Fitting a nanobody to a basic helical surface

A protein surface that mixes small hydrophobic side chains with arginine and lysine poses two chemical problems. A binder must fit closely enough to displace water from the nonpolar parts, while leaving the charged groups either solvated or paired. The target here, a transcriptional regulator from Azospirillum sp. (possibly one domain of it), offers such a surface to a nanobody. All structures and binding effects described are computed predictions, not experimental observations.

Target sequence: MKDEALSMAISKAGGVTRLAEALGITTEAVYQWERCPQRRVLAVVAATGGKVKAYQLRPDLYPAPAPRKRRAPLDTPKQQSAQP

Starting nanobody: EVQLVESGGGLVQPGGSLRLSCAASGRTDSIVAKGWYRQAPGKGRELVAGILVRSGSTGYADSVKGRFTISRDNAKNTLYLQMNSLRPEDTAVYYCAFLDGSNQYDSDNDADYWGQGTLVTVSS

Modelled complex:
């Protein structure tokens, strides 16, 4: 059973064939993966246009980002009340 | 064999900008992906940005999206990371990394070639 993040990455990359081409490997190699191999995370993230993240593909290697501090926008929205 | 040398790190105030460069030498014709990683003291290595050589498709960590831009100059065999709106949490050693497509095997490395790193410090 393929890992859920890997399955999503394959879908976002346009399918197994397109992902394999992007990575310079065979479709058979991609079919054998149960989860994204450590060496492939960089290329898979890029192949999805960043829609699937390293910590999603390999949470054992890349910790999820800490929740960002809630920041009020430092830039005051300009003239929002006047915008058409 | 590929050799990577990063440059452009330094001390910068919050809100500032830096551009990191990664000059590559050697045979790069089989490289399929390039990226920037960073490692803050006491933290794990984080993938910051990646780019596919053939398509130019890019991906960014959420923590840097909208502020950092990965780009390349194929004529100079150089990878760049433009870092804008820098924050103290961006302080880290930044590494460029290349993935060799001629190596079909999976391994316990994030990439096949690494630079030695360049330190970026964001502090008041």
């Amino acid at each position: 059973m393929k890992d859920e993040a890997l399955s999503m990455a394959i879908s976002k990359a346009g399918g197994v064939t397109r992902l394999a081409e992007a990575l310079g490997i065979t479709t058979e190699a991609v079919y054998q993966w149960e989860r994204c191999p450590q060496r492939r995370v960089l290329a898979v993230v890029a192949a999805t246009g960043g829609k699937v993240k390293a910590y999603q593909l390999r949470p054992d290697l890349y910790p999820a980002p800490a929740p960002r501090k809630r920041r009020a926008p430092l830039d005051t929205p300009k003239q929002q009340s006047a915008q058409p | 064999e590929v050799q990577l040398v990063e440059s452009g790190g330094g001390l910068v105030q919050p809100g500032g900008s830096l551009r990191l460069s990664c000059a590559a030498s050697g045979r790069t014709d089989s490289i399929v992906a390039k990226g920037w990683y960073r490692q803050a003291p006491g933290k794990g290595r984080e993938l910051v940005a990646g780019i596919l050589v053939r398509s130019g498709s890019t991906g960014y960590a959420d923590s840097v999206k909208g502020r950092f831009t990965i780009s390349r100059d194929n004529a100079k065999n150089t990878l760049y990371l433009q870092m804008n709106s820098l924050r103290p949490e961006d302080t880290a050693v930044y590494y460029c990394a290349f993935l060799d497509g001629s190596n079909q095997y999976d391994s316990d490395n994030d990439a096949d070639y690494w630079g030695q790193g360049t330190l970026v410090t964001v502090s008041s």

Residues are numbered sequentially along each chain, without antibody numbering conventions. Initially, the nanobody's framework and CDR2 cover the target helix around L42 to A47, while CDR3 runs along target residues P37 to R40. Each variant is made from, and compared with, the parent sequence, meaning the best design so far.

The variant G35→D/D110→R gives a large predicted loss. In the parent sequence, G35 of CDR1 just brushes the target's L42, and D110 of CDR3 hydrogen bonds to its Q38 and Y62. No reliable complex emerges, so new contacts cannot be read. A charge beside leucine and a charge reversal near the target's arginines are both plausible causes.

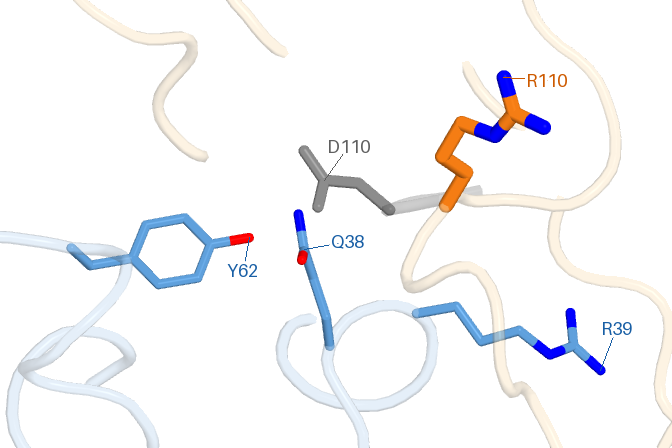
D110→R near target Q38, R39 and Y62, with the old side chain gray, the new one orange and target residues blue. Throughout, dashed lines are the polar contacts of just the one model drawn; the description keeps to bonds found in a majority of the models.

With L52→W/N109→D, predicted affinity is far lower and the binding geometry is uncertain. L52 of CDR2 rests against the target's A43, A46 and A47, where an indole may be too bulky. N109 of CDR3 bonds to target R39 backbone to backbone, which aspartate could in principle also do.

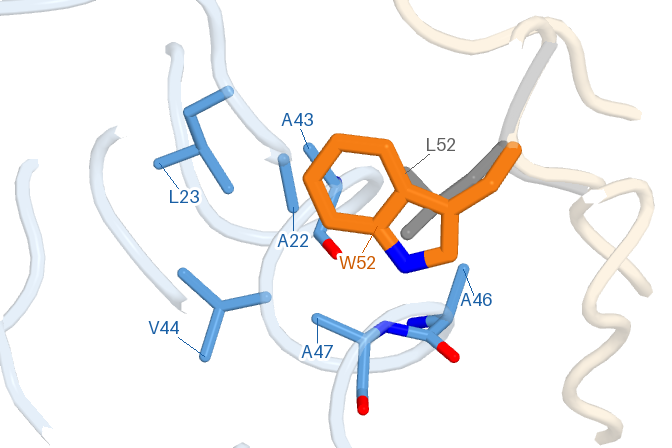
L52→W overlaid on the parent complex, near target A43, A46 and A47.

D110→W/D112→Q ranks far lower, with no dependable placement. It removes both the carboxylate that bonds to target Q38 and Y62 and the one in CDR3 that forms a salt bridge with target R39. Either could matter.

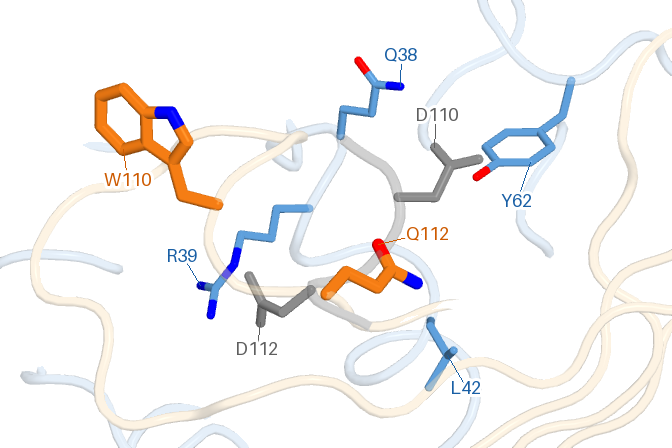
D110→W/D112→Q overlaid on the parent complex, near target Q38, R39 and Y62.

For I51→W/G59→W/N109→T, predicted affinity decreases sharply and the complex is unresolved. In CDR2, I51 grazes the target's A46, and G59 skims its V45, A46, G49 and G50. Two tryptophans may crowd this close approach, although the change at 109 cannot be excluded.

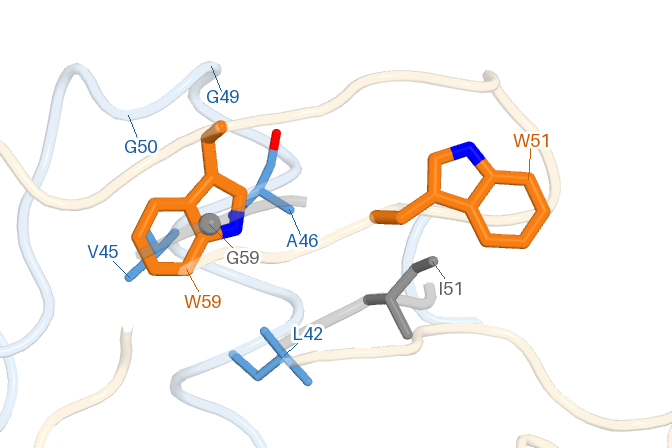
I51→W and G59→W near target V45, A46, G49 and G50.

S57→E/G59→S/Y105→T produces a predicted loss. In CDR2, S57 hydrogen bonds to the backbone of target A46, whereas glutamate merely leans on target G49. The new S59 meets the target's V45, and T105 in CDR3 keeps the backbone bond to its R39. Framework Y37 loses contact with target L42, suggesting a small shift in fit.

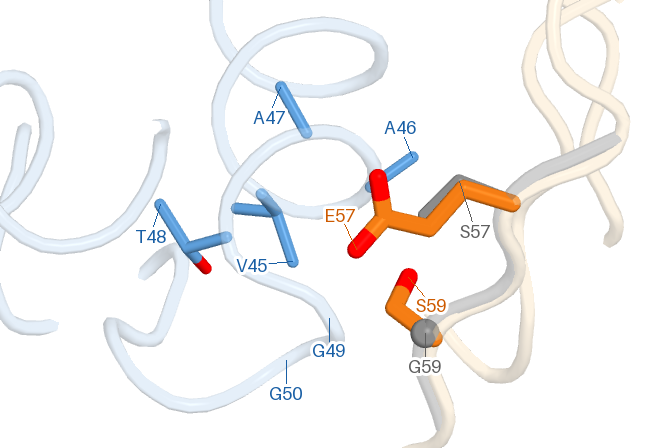
S57→E and G59→S near target V45 to G50, with the old binder overlaid on the new complex.

The pair G35→K/N109→Q ranks much lower and cannot be placed reliably. Lysine puts a long, charged chain where glycine sat near target L42. Glutamine need not disturb the backbone bond to target R39, so suspicion leans toward position 35.

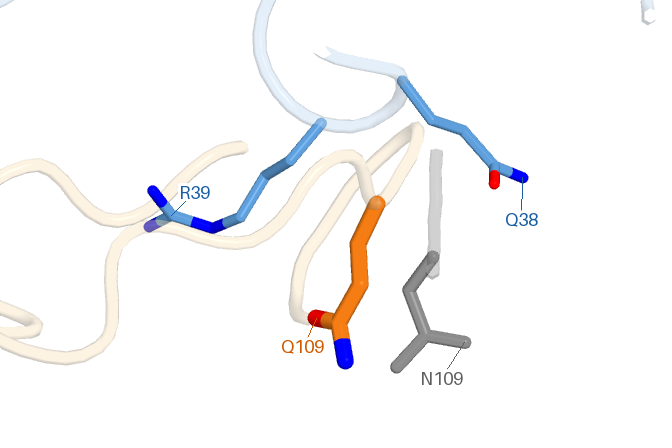
N109→Q overlaid on the parent complex, near target Q38 and R39.

Predicted affinity is lower for S57→G/G101→D. Glycine gives up the bond to target A46, while position 101 of CDR3 trades faint contact with target L23 and G24 for faint contact with R39. Although L52 gains the target's A22, the nanobody's Q104 and Y105 lose hydrogen bonds, so the loop may be seated less well.

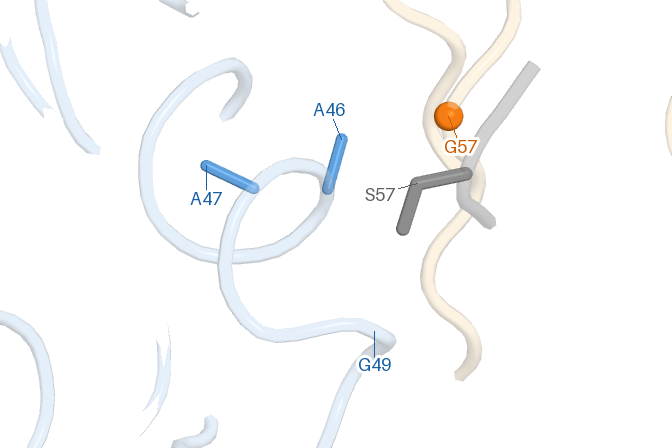
S57→G near target A46, A47 and G49.

S57→R/Y105→S leaves predicted affinity essentially unchanged. Arginine bonds to the backbone of target A47 instead of A46 and lies along A47 to G49. The backbone bond from position 105 moves from target R39 to R40, and the nanobody's L99 gains target L42 and A43. These added contacts bring no net benefit, and the parent sequence stays.

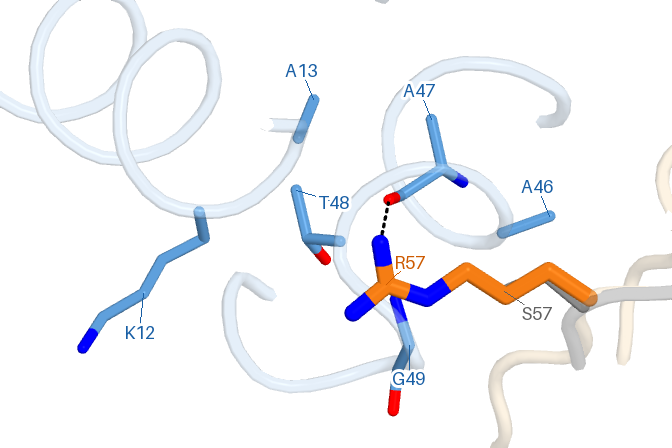
S57→R near target A46 to G49.

A large predicted loss follows L99→R/D110→N, with no trustworthy complex. L99 of CDR3 lies against target R39, so arginine would bring like charges together. Asparagine at 110 can still hydrogen bond but lacks the negative charge. Both mutations make the loop more positive opposite a basic patch.

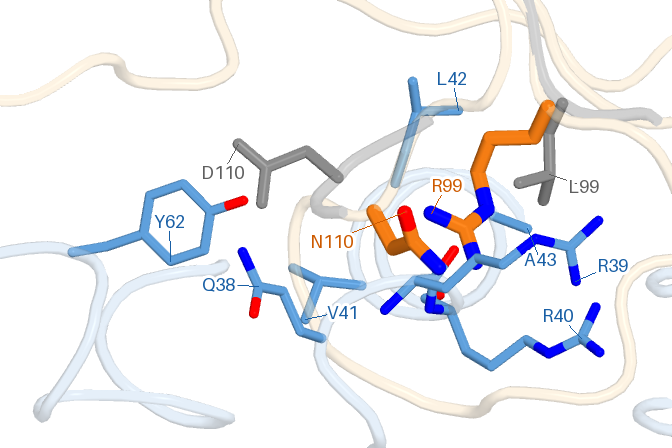
L99→R/D110→N overlaid on the parent complex, near target Q38, R39, R40 and Y62.

V32→I/S57→R gives a predicted gain and becomes the parent sequence. In CDR1, isoleucine keeps valine's contact with target L23 and offers an extra carbon. R57 again lies along the helix end and bonds to the backbone of target A47, despite nearby target K51. Arginine suits exposed carbonyls, but its earlier pairing was neutral, so the credit cannot be assigned to it alone.

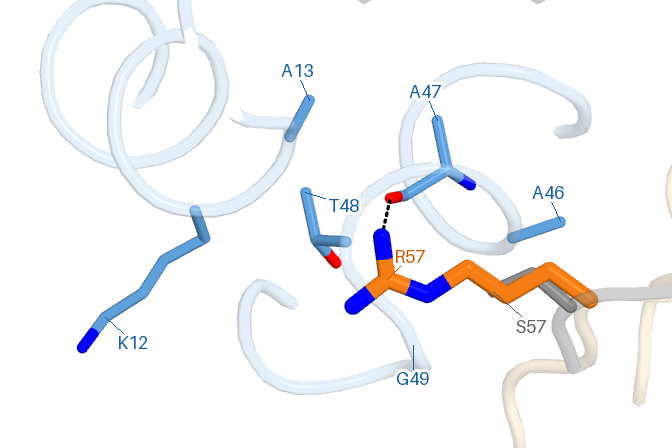
S57→R near target A46 to G49.

G59→M/N103→F ranks lower. Methionine presses against target V45 and A46, which glycine only skimmed, and framework Y60 loses its backbone bond to target K53. In CDR3, F103 bonds through its backbone to target R39 and R40 but loses asparagine's close fit against R39. Bulk at 59 may push the neighboring strand away.

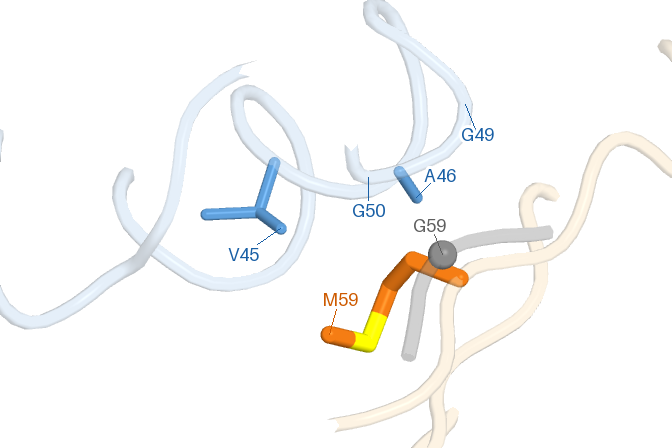
G59→M near target V45, A46, G49 and G50.

I32→L/Y105→F makes no appreciable difference to the ranking and is not retained. Leucine touches target L23 as isoleucine does, while F105 loses the backbone bond to target R39 and stays only loosely beside it. That bond appears dispensable.

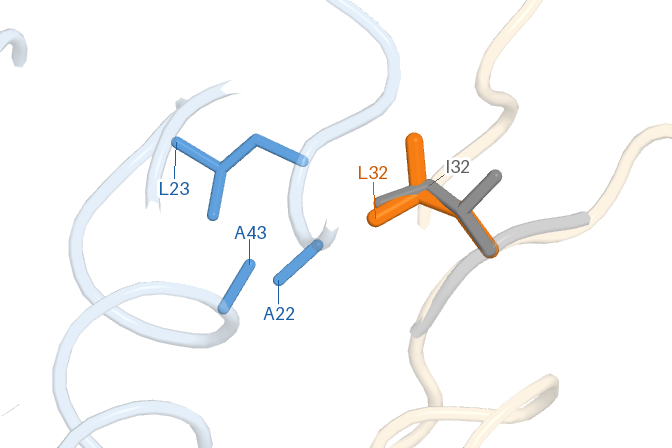
I32→L near target A22, L23 and A43.

With L99→D/A111→Q, predicted affinity increases, and both mutations are carried forward. D99 exchanges leucine's contact with target R39 for a salt bridge to R40. In CDR3, A111 had no stable partner, but glutamine bonds to the backbone of target R39 and lies against R39 and L42. Nearby bonds rearrange: Q104 switches to the target's T26, and D110 releases its Y62. Both new side chains suit this polar patch, and their contributions cannot be separated.

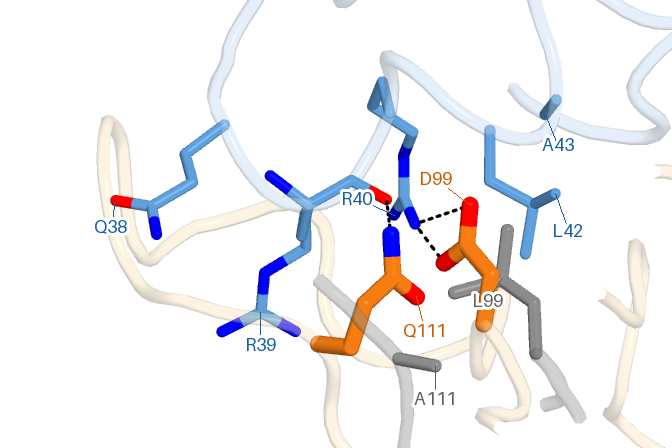
L99→D/A111→Q near target R39, R40 and L42.

G35→R/D108→Y ranks far lower, and its placement is uncertain. In the current parent sequence, D108 of CDR3 forms salt bridges with the target's R35 and R58 and bonds to the backbone of its Q38. Tyrosine cannot supply that charge, and arginine again burdens the small site near target L42.

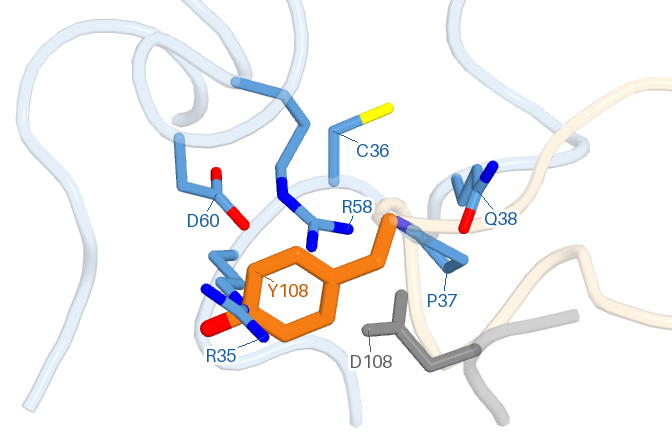
D108→Y overlaid on the parent complex, near target R35, Q38 and R58.

Predicted affinity decreases with R54→E/D110→S. R54 of CDR2 bonds to the backbone of target E21 and rests on G24, whereas glutamate finds no lasting partner, perhaps because E21 repels it. Serine at 110 seems too short to keep the bond to target Q38, and Q111 fits less closely against target R39.

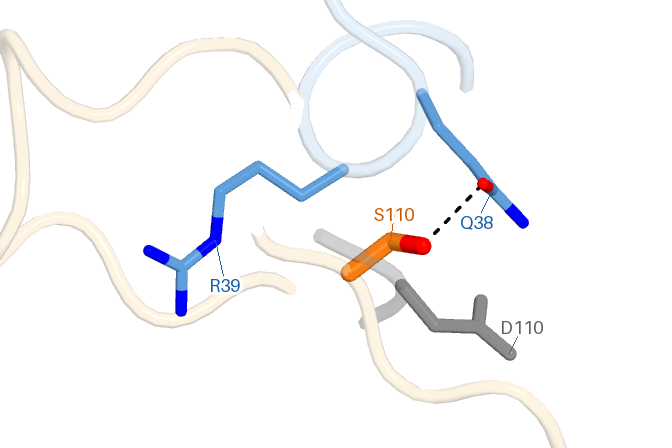
D110→S near target Q38 and R39.

Y105→E/N109→Q/D112→A ranks higher and becomes the parent sequence. Position 105 has no stable contact before or after, Q109 keeps the backbone bond to target R39, and A112 gives up a salt bridge to that arginine. Q104 gains the target's A29, but several other contacts disappear, so the contacts do not explain the gain. The result does suggest that G35→K and D110→W, rather than their companion mutations, caused the earlier losses.

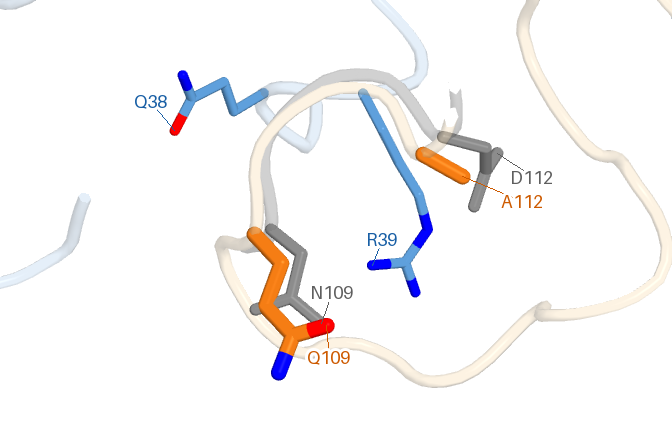
N109→Q and D112→A near target Q38 and R39.

For R54→Y/D100→S/D106→E, the predicted loss is large and no clear complex forms. In CDR3, D100 only grazes target R40, and D106 lightly meets target Q32, W33 and P37. Losing the bond from R54 to target E21 may matter, but the aspartates could also help shape the loop.

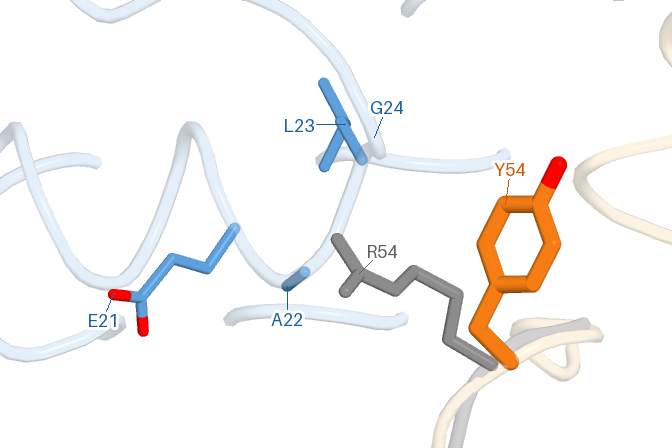
R54→Y near target E21 to G24.

Predicted affinity is much lower for T58→Q/D108→M. In CDR2, glutamine keeps threonine's faint contacts with target A46, G49 and G50. Methionine, however, forfeits the salt bridges to target R35 and R58 and the bond to Q38, which neighboring D110 also releases. The lost carboxylate is the likelier cause, even though it sat near the target's acidic D60.

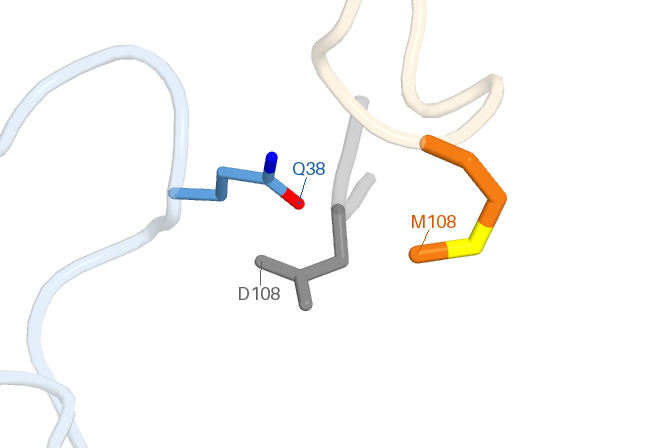
D108→M near target Q38, with the old binder overlaid on the new complex.

G59→Y/D99→F/Q111→N brings a large predicted loss and no credible placement. Tyrosine adds bulk beside target V45 and A46, phenylalanine removes the salt bridge to target R40, and the shorter asparagine may not reach the backbone of target R39. Any of these could contribute.

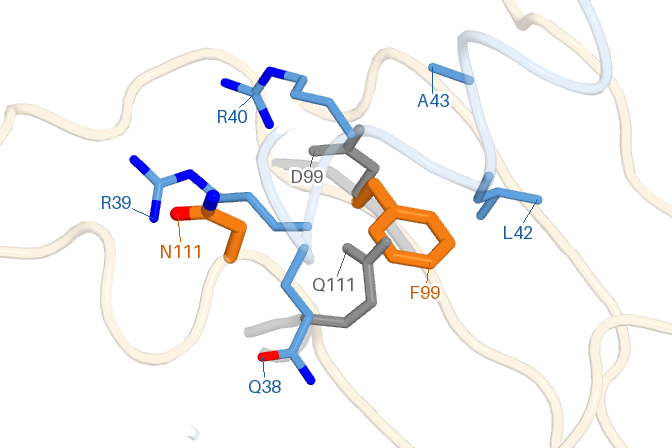
D99→F/Q111→N overlaid on the parent complex, near target R39, R40 and L42.

The best design overall is therefore V32→I/S57→R/L99→D/Y105→E/N109→Q/A111→Q/D112→A. It ranks far higher than the starting nanobody, and its interface is predicted with confidence.

Final nanobody: EVQLVESGGGLVQPGGSLRLSCAASGRTDSIIAKGWYRQAPGKGRELVAGILVRSGRTGYADSVKGRFTISRDNAKNTLYLQMNSLRPEDTAVYYCAFDDGSNQEDSDQDQAYWGQGTLVTVSS

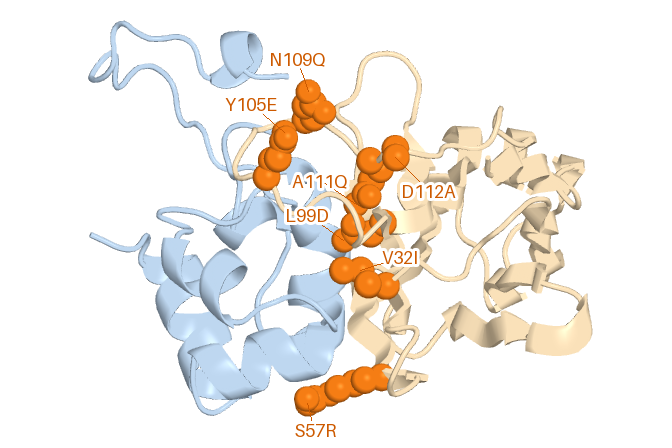
The final complex, with the target pale blue, the nanobody pale orange and side chains that differ from the start as orange spheres.

The predictions favor a binder that matches each part of this surface separately. Moderate hydrophobic side chains cover the nonpolar region: isoleucine or leucine at 32 against target L23, and L47 and L52 against the target's L42 to A47 helix. Arginines at 54 and 57 reach the backbone of target E21 and A47, while framework Y60 and D62 hold target K53. In CDR3, the favored arrangement has aspartate at 99 for target R40, at 108 for target R35 and R58, and at 110 for target Q38. Glutamines at 104 and 111 bond to target T26 and R39, and position 109 contributes through its backbone.

The predictions argue against replacing glycine at 35 or 59, removing the carboxylate at 108 or 110, or making CDR3 more positive, although each inference rests on combined mutations. Position 105 tolerates varied side chains, and the salt bridge from 112 is dispensable. What appears to count is a close fit over the helix and acidic groups placed where the target's arginines can reach them.